# Minibinder variants against a chitin-binding domain protein

The target was a chitin-binding type-3 domain-containing protein, possibly just one domain of it. The site ran along its N-terminal helix and onto neighboring helical, loop and strand residues.

Target sequence: MRTDIMAQAQAIRASMDAAAVVLTDAQAAAAPLLYRPWDGEGAAYAAGDRRLYGGYVYKCLQAHTSQSGWNPADAPSLWAQVLIPDPAVIPEWQQPESTNPYMTGDKVTHGGKTWRSTCDNNVWEPGVYGWEEV

Starting 71-residue minibinder: SRAEALRELLEALEINPEAFEGESPEEAVRRIQETIAKVFRGLGISFSEVEYRFRRLVRRVLGIELPAADQ

The two are predicted to dock like this:
């Protein structure tokens, strides 16, 4: 019986999960081994869950129960790959959903200008509120 | 074998063993330790308890005396 070894492993796994839950997308993409492998055998997933598949971290887009044919690489309606942003490239502003707002200090391009967010949970268009031109 | 013991350790931790193909057990566990340390340091969280548990687990499963993460 390996009960005490499993208990130690479970405690470590729980600590890894607690950290993995609070990482930003950029941090998550940089630490893929922290994430549990995708389980394709009837696991329940909620929007925002992150799993490792094929060496990449994927974020669940909508609640579902897994099936083997709905792996993250082949189910783009259910999973999006979490990418490491290139810090030298400032992305174009895109209207965020409630689950992926911009945060203070994030930079985007919009309307031919570069903007920096001045608040957390920023869902506003640059030029309206919550952005300063840089 | 050491390779079988590493696979059992990774399965118990729910870490994908395919991420470590071609690595020795020593390389694999060091990389896991360093990754956790980097994440916890970046979050401002103490990792000493997790590190102690991990080093002890590695010693018991693999017989490897893993040094503390860099200090």

Structures and binding outcomes alike were computer predictions, not measurements. Each variant was built on, and compared with, the best design so far. Replacements always refer to the binder.

## The loop after helix 1 and the adjoining helices

The first variant combined p.Glu14Arg and p.Ile36Ser. Glu14 had formed a salt bridge with target Arg36, while Ile36 lay against target Met16. This variant was a weaker predicted binder. Arg14 kept a backbone hydrogen bond to target Arg13 but lost the bridge, and Ser36 only grazed Met16. Both positive charge beside target arginines and reduced hydrophobic cover could have hurt.

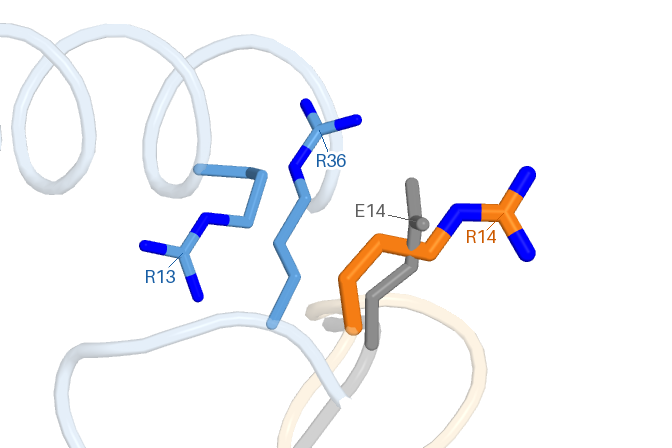
p.Glu14Arg near target Arg13 and Arg36, with the old side chain gray, the new orange and target residues blue. Here and below, any dashes link polar atoms that lie close in one sampled model; the text counts only contacts that most of the models share.

Next came p.Glu14Asp, at the same salt bridge, and p.Pro67Glu, at a loop position without steady target contact. The pair was predicted to favor binding and was carried forward. Asp14 kept the bridge and backbone bond while packing on target Arg36 instead of Arg13. Glu67 found no lasting partner, so a better fit of the shorter acid seemed the likelier explanation.

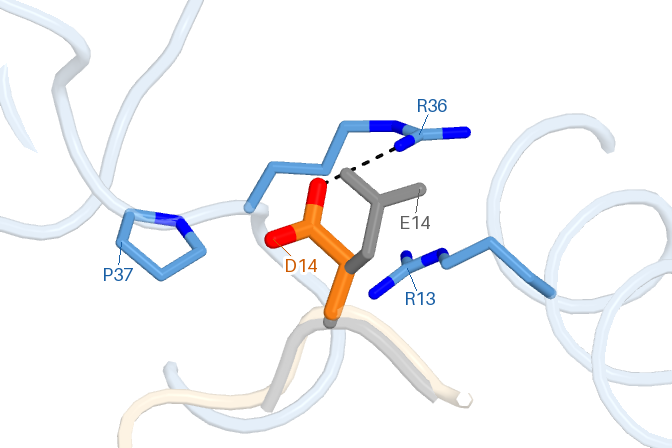
p.Glu14Asp beside target Arg13, Arg36 and Pro37.

With p.Ala19Leu and p.Val39Asp, the old alanine had just brushed target Leu33, and the valine had rested on target Leu23 and Leu34. The computed result was a probable wash. Leu19 reached target Leu33 and Leu52, whereas Asp39 made only faint contact. A hydrophobic gain may have offset a loss.

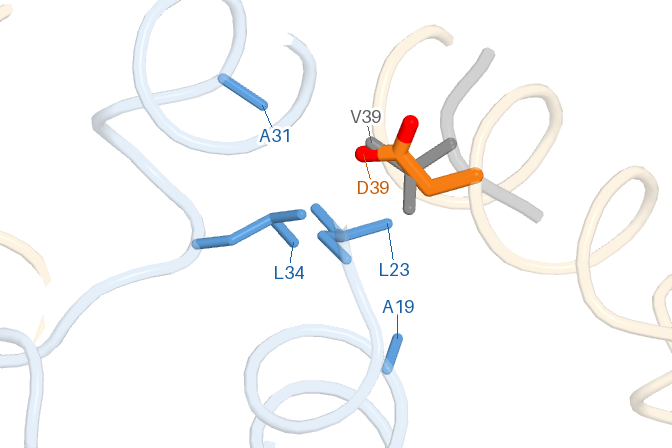
p.Val39Asp among target Ala19, Leu23, Ala31 and Leu34.

Another variant paired p.Asp14Glu, at the bridge to target Arg36, with p.Arg53Met, where arginine had packed on target Ala11 and Ile12. It was worth a look because it impaired modelled binding. Met53 kept those contacts, and Glu14 kept the bridge but packed on Arg13 again. That fitted a preference for aspartate without proving it.

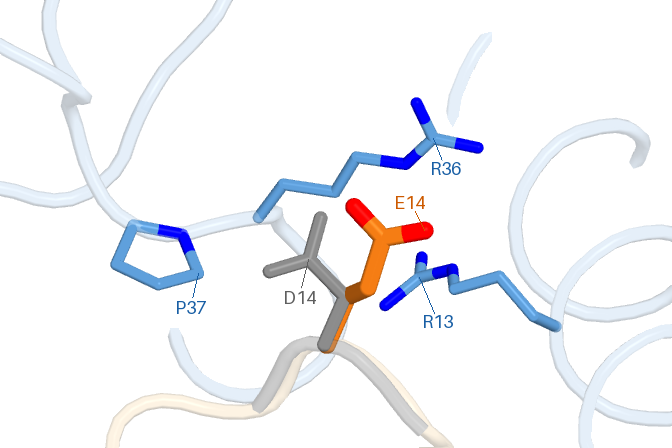
p.Asp14Glu beside target Arg13, Arg36 and Pro37.

Then p.Glu8Leu and p.Ile32Arg changed residues that had only skimmed target Met1 and Leu33, respectively. The variant was a far weaker predicted binder, with no reliable placement on the target. Such light contacts did not explain this, though arginine might have disturbed the binder's own packing.

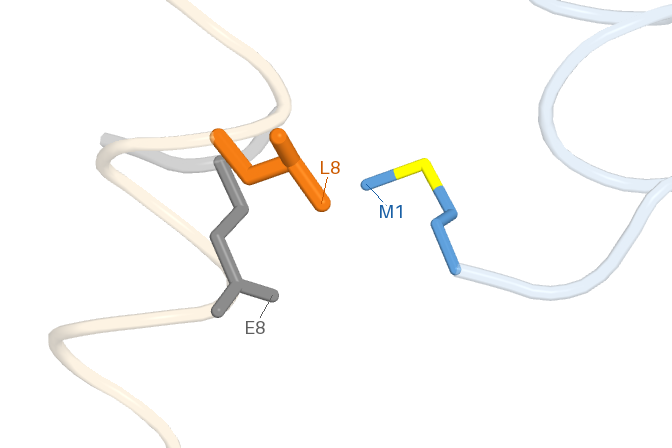
p.Glu8Leu near target Met1, with the variant overlaid on the earlier design's pose.

## Around the target's N-terminal helix

In helix 3, p.Arg53Gln and p.Phe54Tyr altered residues that both packed on target Ile12. Together they were neutral for predicted binding. Gln53 hydrogen-bonded to target Gln8, while Tyr54 scarcely reached Ile12, so new polar bonding perhaps balanced looser packing.

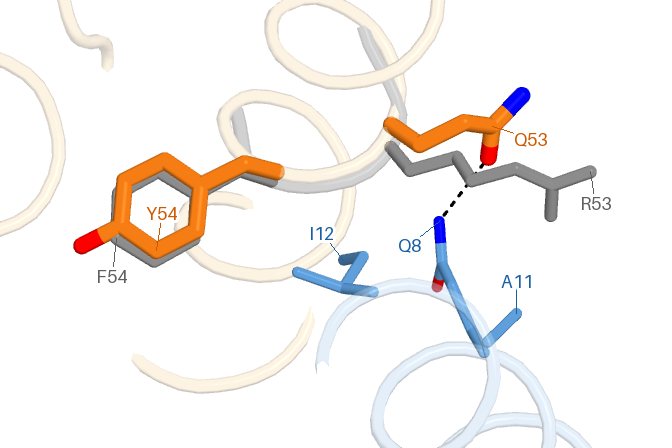
p.Arg53Gln and p.Phe54Tyr facing target Gln8, Ala11 and Ile12.

The following variant carried p.Leu13Phe and p.Asp14Gln. Leu13 had covered target Ala9 and Ile12, and Asp14 had paired with target Arg36. The prediction was a probable impairment. Phe13 added contact with target Met16, but uncharged Gln14 could not form the salt bridge, which plausibly mattered more.

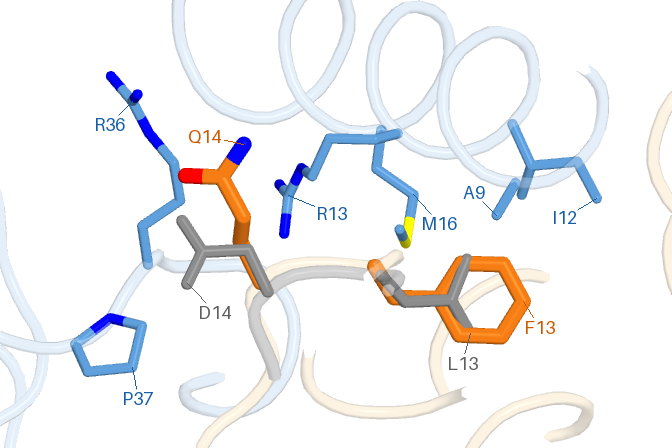
p.Leu13Phe and p.Asp14Gln with target Ala9, Ile12, Arg13, Met16, Arg36 and Pro37.

For p.Phe40Leu with p.Arg53Tyr, the phenylalanine had sat on target Ser15 and Ala19, and the arginine on target Ala11 and Ile12. This pair was notable for greatly impairing computed binding. Leu40 had no steady contact, and Tyr53 kept only Ile12. Small target side chains may have needed the phenyl ring's reach, although tyrosine could have shared the blame.

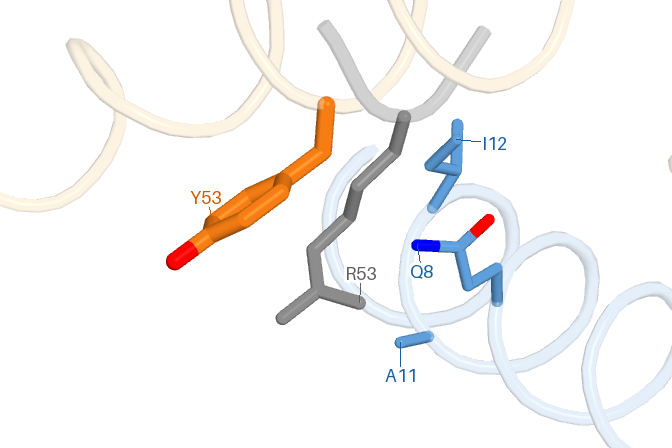
p.Arg53Tyr near target Gln8, Ala11 and Ile12.

Arg53 changed again in p.Arg53Lys, alongside p.Leu57Glu, where leucine had spanned target Ile5, Ala9 and Ile12. The variant was predicted to bind far more weakly. Lys53 retained only Ile12, while Glu57 traded the hydrophobic patch for a hydrogen bond to target Gln8. Putting a charge on that nonpolar surface was probably costly.

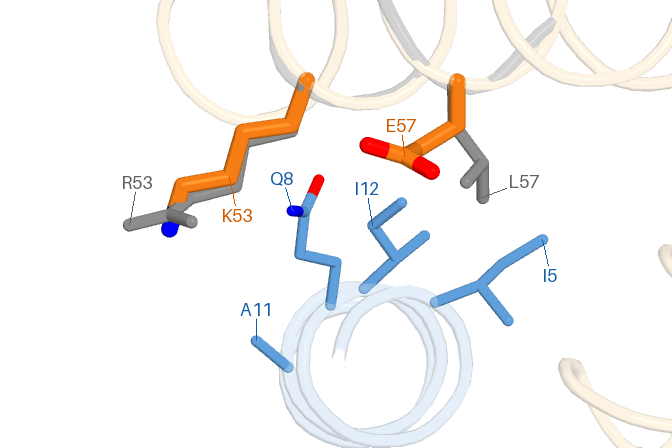
p.Leu57Glu and p.Arg53Lys near target Ile5, Gln8, Ala11 and Ile12, with the old binder overlaid on the new pose.

Next, p.Leu57Phe changed that same leucine, and p.Ala19Leu revisited the faint contact with target Leu33. The combination was favorable for modelled binding and became the best design so far. Phe57 covered the same target residues as leucine, and Leu19 again engaged target Leu33 and Leu52. Added hydrophobic burial was the likely reason, this time with binder Val39 intact.

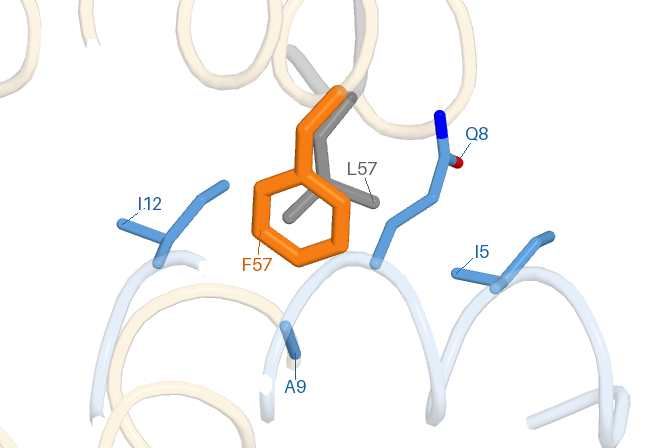
p.Leu57Phe against target Ile5, Gln8, Ala9 and Ile12.

Then came p.Ile32Tyr and p.Phe54Trp, at residues resting on target Leu33 and Ile12, respectively. The computed outcome was a probable large impairment. Tyr32 added target Met16 and a hydrogen bond to Leu33's backbone, and Trp54 still touched Ile12. Despite those contacts, the bulkier side chains may have strained the fit, as binder Phe40 lost target Ser15.

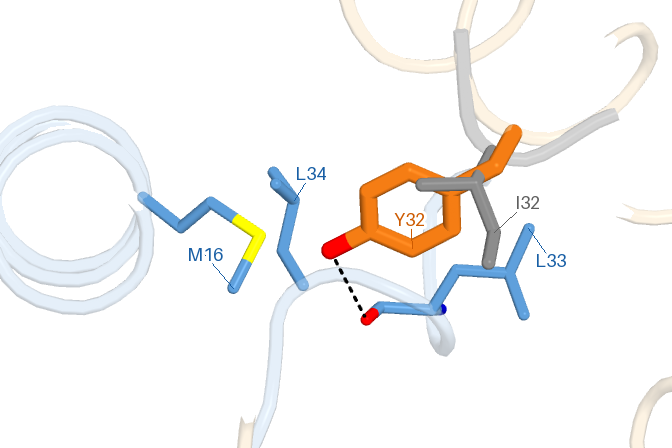
p.Ile32Tyr beside target Met16, Leu33 and Leu34.

Pairing p.Asp14Glu with p.Phe40Glu changed both the bridge to target Arg36 and the cover over target Ser15 and Ala19. It merited attention for impairing predicted binding. Glu14 kept only its salt bridge, Glu40 had no stable partner, and binder Ile15 lost target Met16. Losing the ring may have loosened the neighboring loop's fit too.

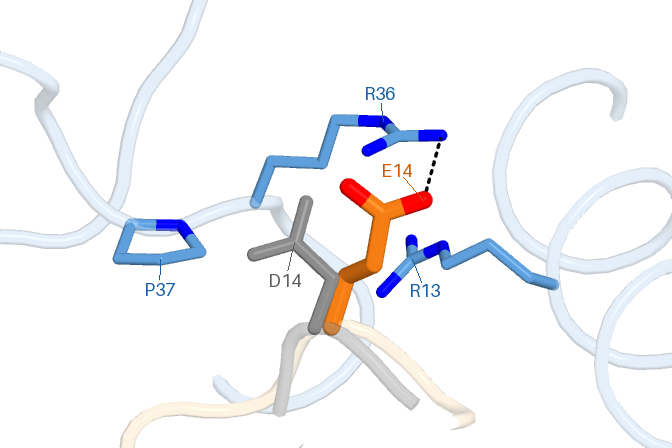
p.Asp14Glu with target Arg13, Arg36 and Pro37.

In p.Thr35Ser with p.Phe54Asp, threonine had touched target Ala31 and Leu33, and phenylalanine target Ile12. This variant was a much weaker predicted binder, and no dependable complex emerged. Swapping a hydrophobic ring for a charge was the likelier cause, though the replacements were not separated.

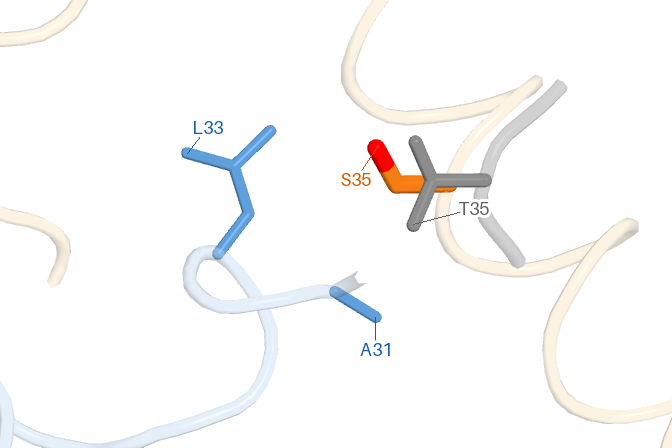
p.Thr35Ser near target Ala31 and Leu33.

## The edges of the interface

Next were p.Asn16Ser, where asparagine had packed on target Leu52, and p.Ala69Ile, in the tail, without steady contact. The pair was predicted to favor binding and was kept. Ser16 only brushed target Pro37 and Leu52, and Ile69 remained unengaged. However, binder Glu18 now packed on target Gly54 and hydrogen-bonded to Gly55's backbone, suggesting that the smaller serine let the loop settle differently.

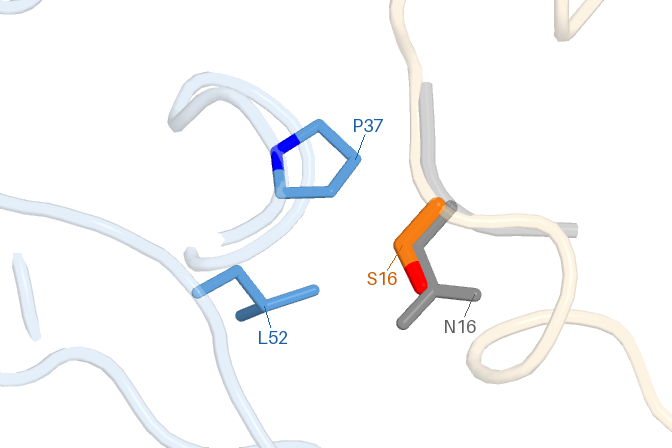
p.Asn16Ser near target Pro37 and Leu52.

Another variant joined p.Phe57Leu, on the hydrophobic patch, with p.Arg60Lys. Arg60 had bridged to target Asp4 and hydrogen-bonded to target Gln8, while lying near the like-charged target Arg2. The prediction was a probable wash. Leu57 still covered target Ile5, Ala9 and Ile12, while Lys60 hardly reached Asp4. Apparently neither the ring nor that bridge was essential.

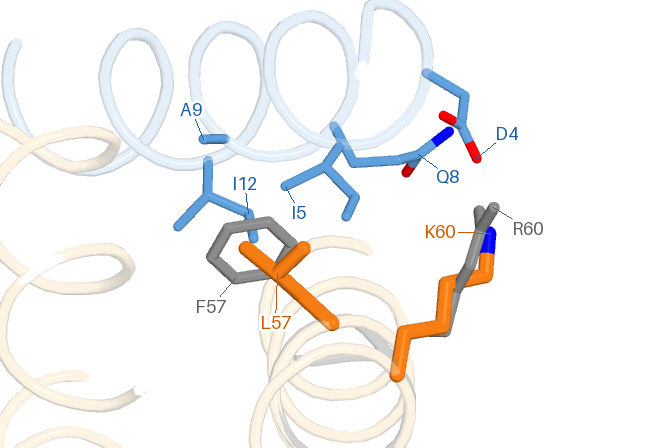
p.Phe57Leu and p.Arg60Lys near target Asp4, Ile5, Gln8, Ala9 and Ile12, with the old binder overlaid on the new pose.

With p.Glu18Ser and p.Leu43Val, glutamate had bonded to the backbone of target Gly54 and Gly55, and leucine had covered target Ala19, Val22 and Leu23. The interest here was that computed binding barely moved. Ser18 lost steady contact and Val43 kept only Val22. Those contacts seemed dispensable, casting doubt on Glu18 as the source of the earlier gain.

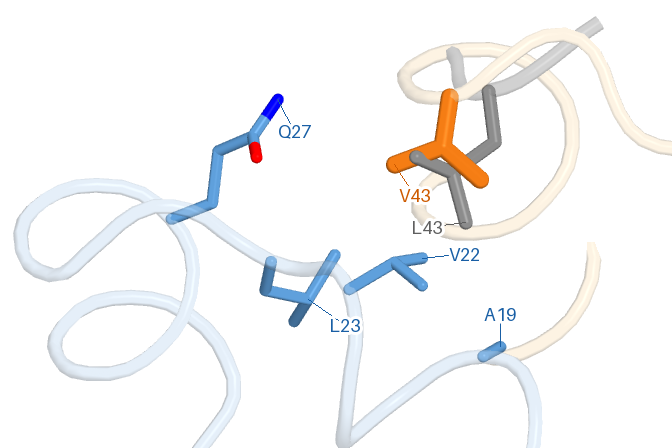
p.Leu43Val beside target Ala19, Val22, Leu23 and Gln27.

Then p.Phe57Leu was paired with p.Arg60Glu, again changing the ring over target Ile5 and the bridge to target Asp4. The variant was an about equally effective predicted binder. Leu57 held the hydrophobic patch, and Glu60 hydrogen-bonded to target Gln8 without the bridge. Charge probably mattered little here, with target Arg2 and Asp4 both nearby.

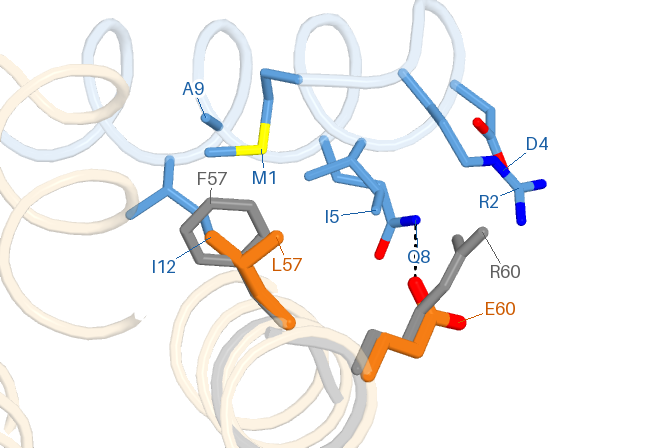
p.Phe57Leu and p.Arg60Glu with target Met1, Arg2, Asp4, Ile5, Gln8, Ala9 and Ile12.

## The interface as a whole

The best design overall carried p.Glu14Asp, p.Asn16Ser, p.Ala19Leu, p.Leu57Phe, p.Pro67Glu and p.Ala69Ile. Its interface was confidently modelled, and its predicted binding far exceeded the start's.

Final sequence: SRAEALRELLEALDISPELFEGESPEEAVRRIQETIAKVFRGLGISFSEVEYRFRRFVRRVLGIELEAIDQ

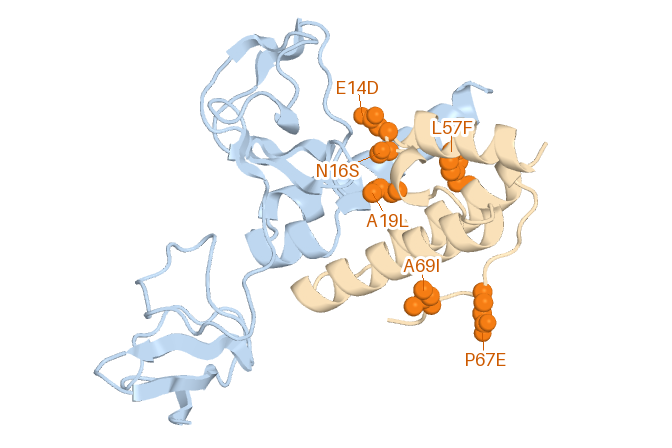
The final complex, with the target pale blue, the binder pale orange and side chains differing from the start as orange spheres.

Because replacements came in pairs, individual preferences remained inferences. The predictions favored hydrophobic cover along the target's N-terminal helix: binder Phe40 over target Ser15 and Ala19, phenylalanine or perhaps tyrosine at binder position 54 by target Ile12, and leucine or phenylalanine at 57 over target Ile5, Ala9 and Ile12. Beyond that helix, they favored binder Asp14 against target Arg36, binder Leu19 on target Leu33 and Leu52, binder Ile32 left unchanged, and possibly serine at 16.

Binder positions 18, 43 and 60 appeared tolerant, and 53 accepted glutamine. The predictions argued against acids at 40, 54 or 57, a smaller side chain at 40, extra bulk at 32, and giving up the negative charge at 14.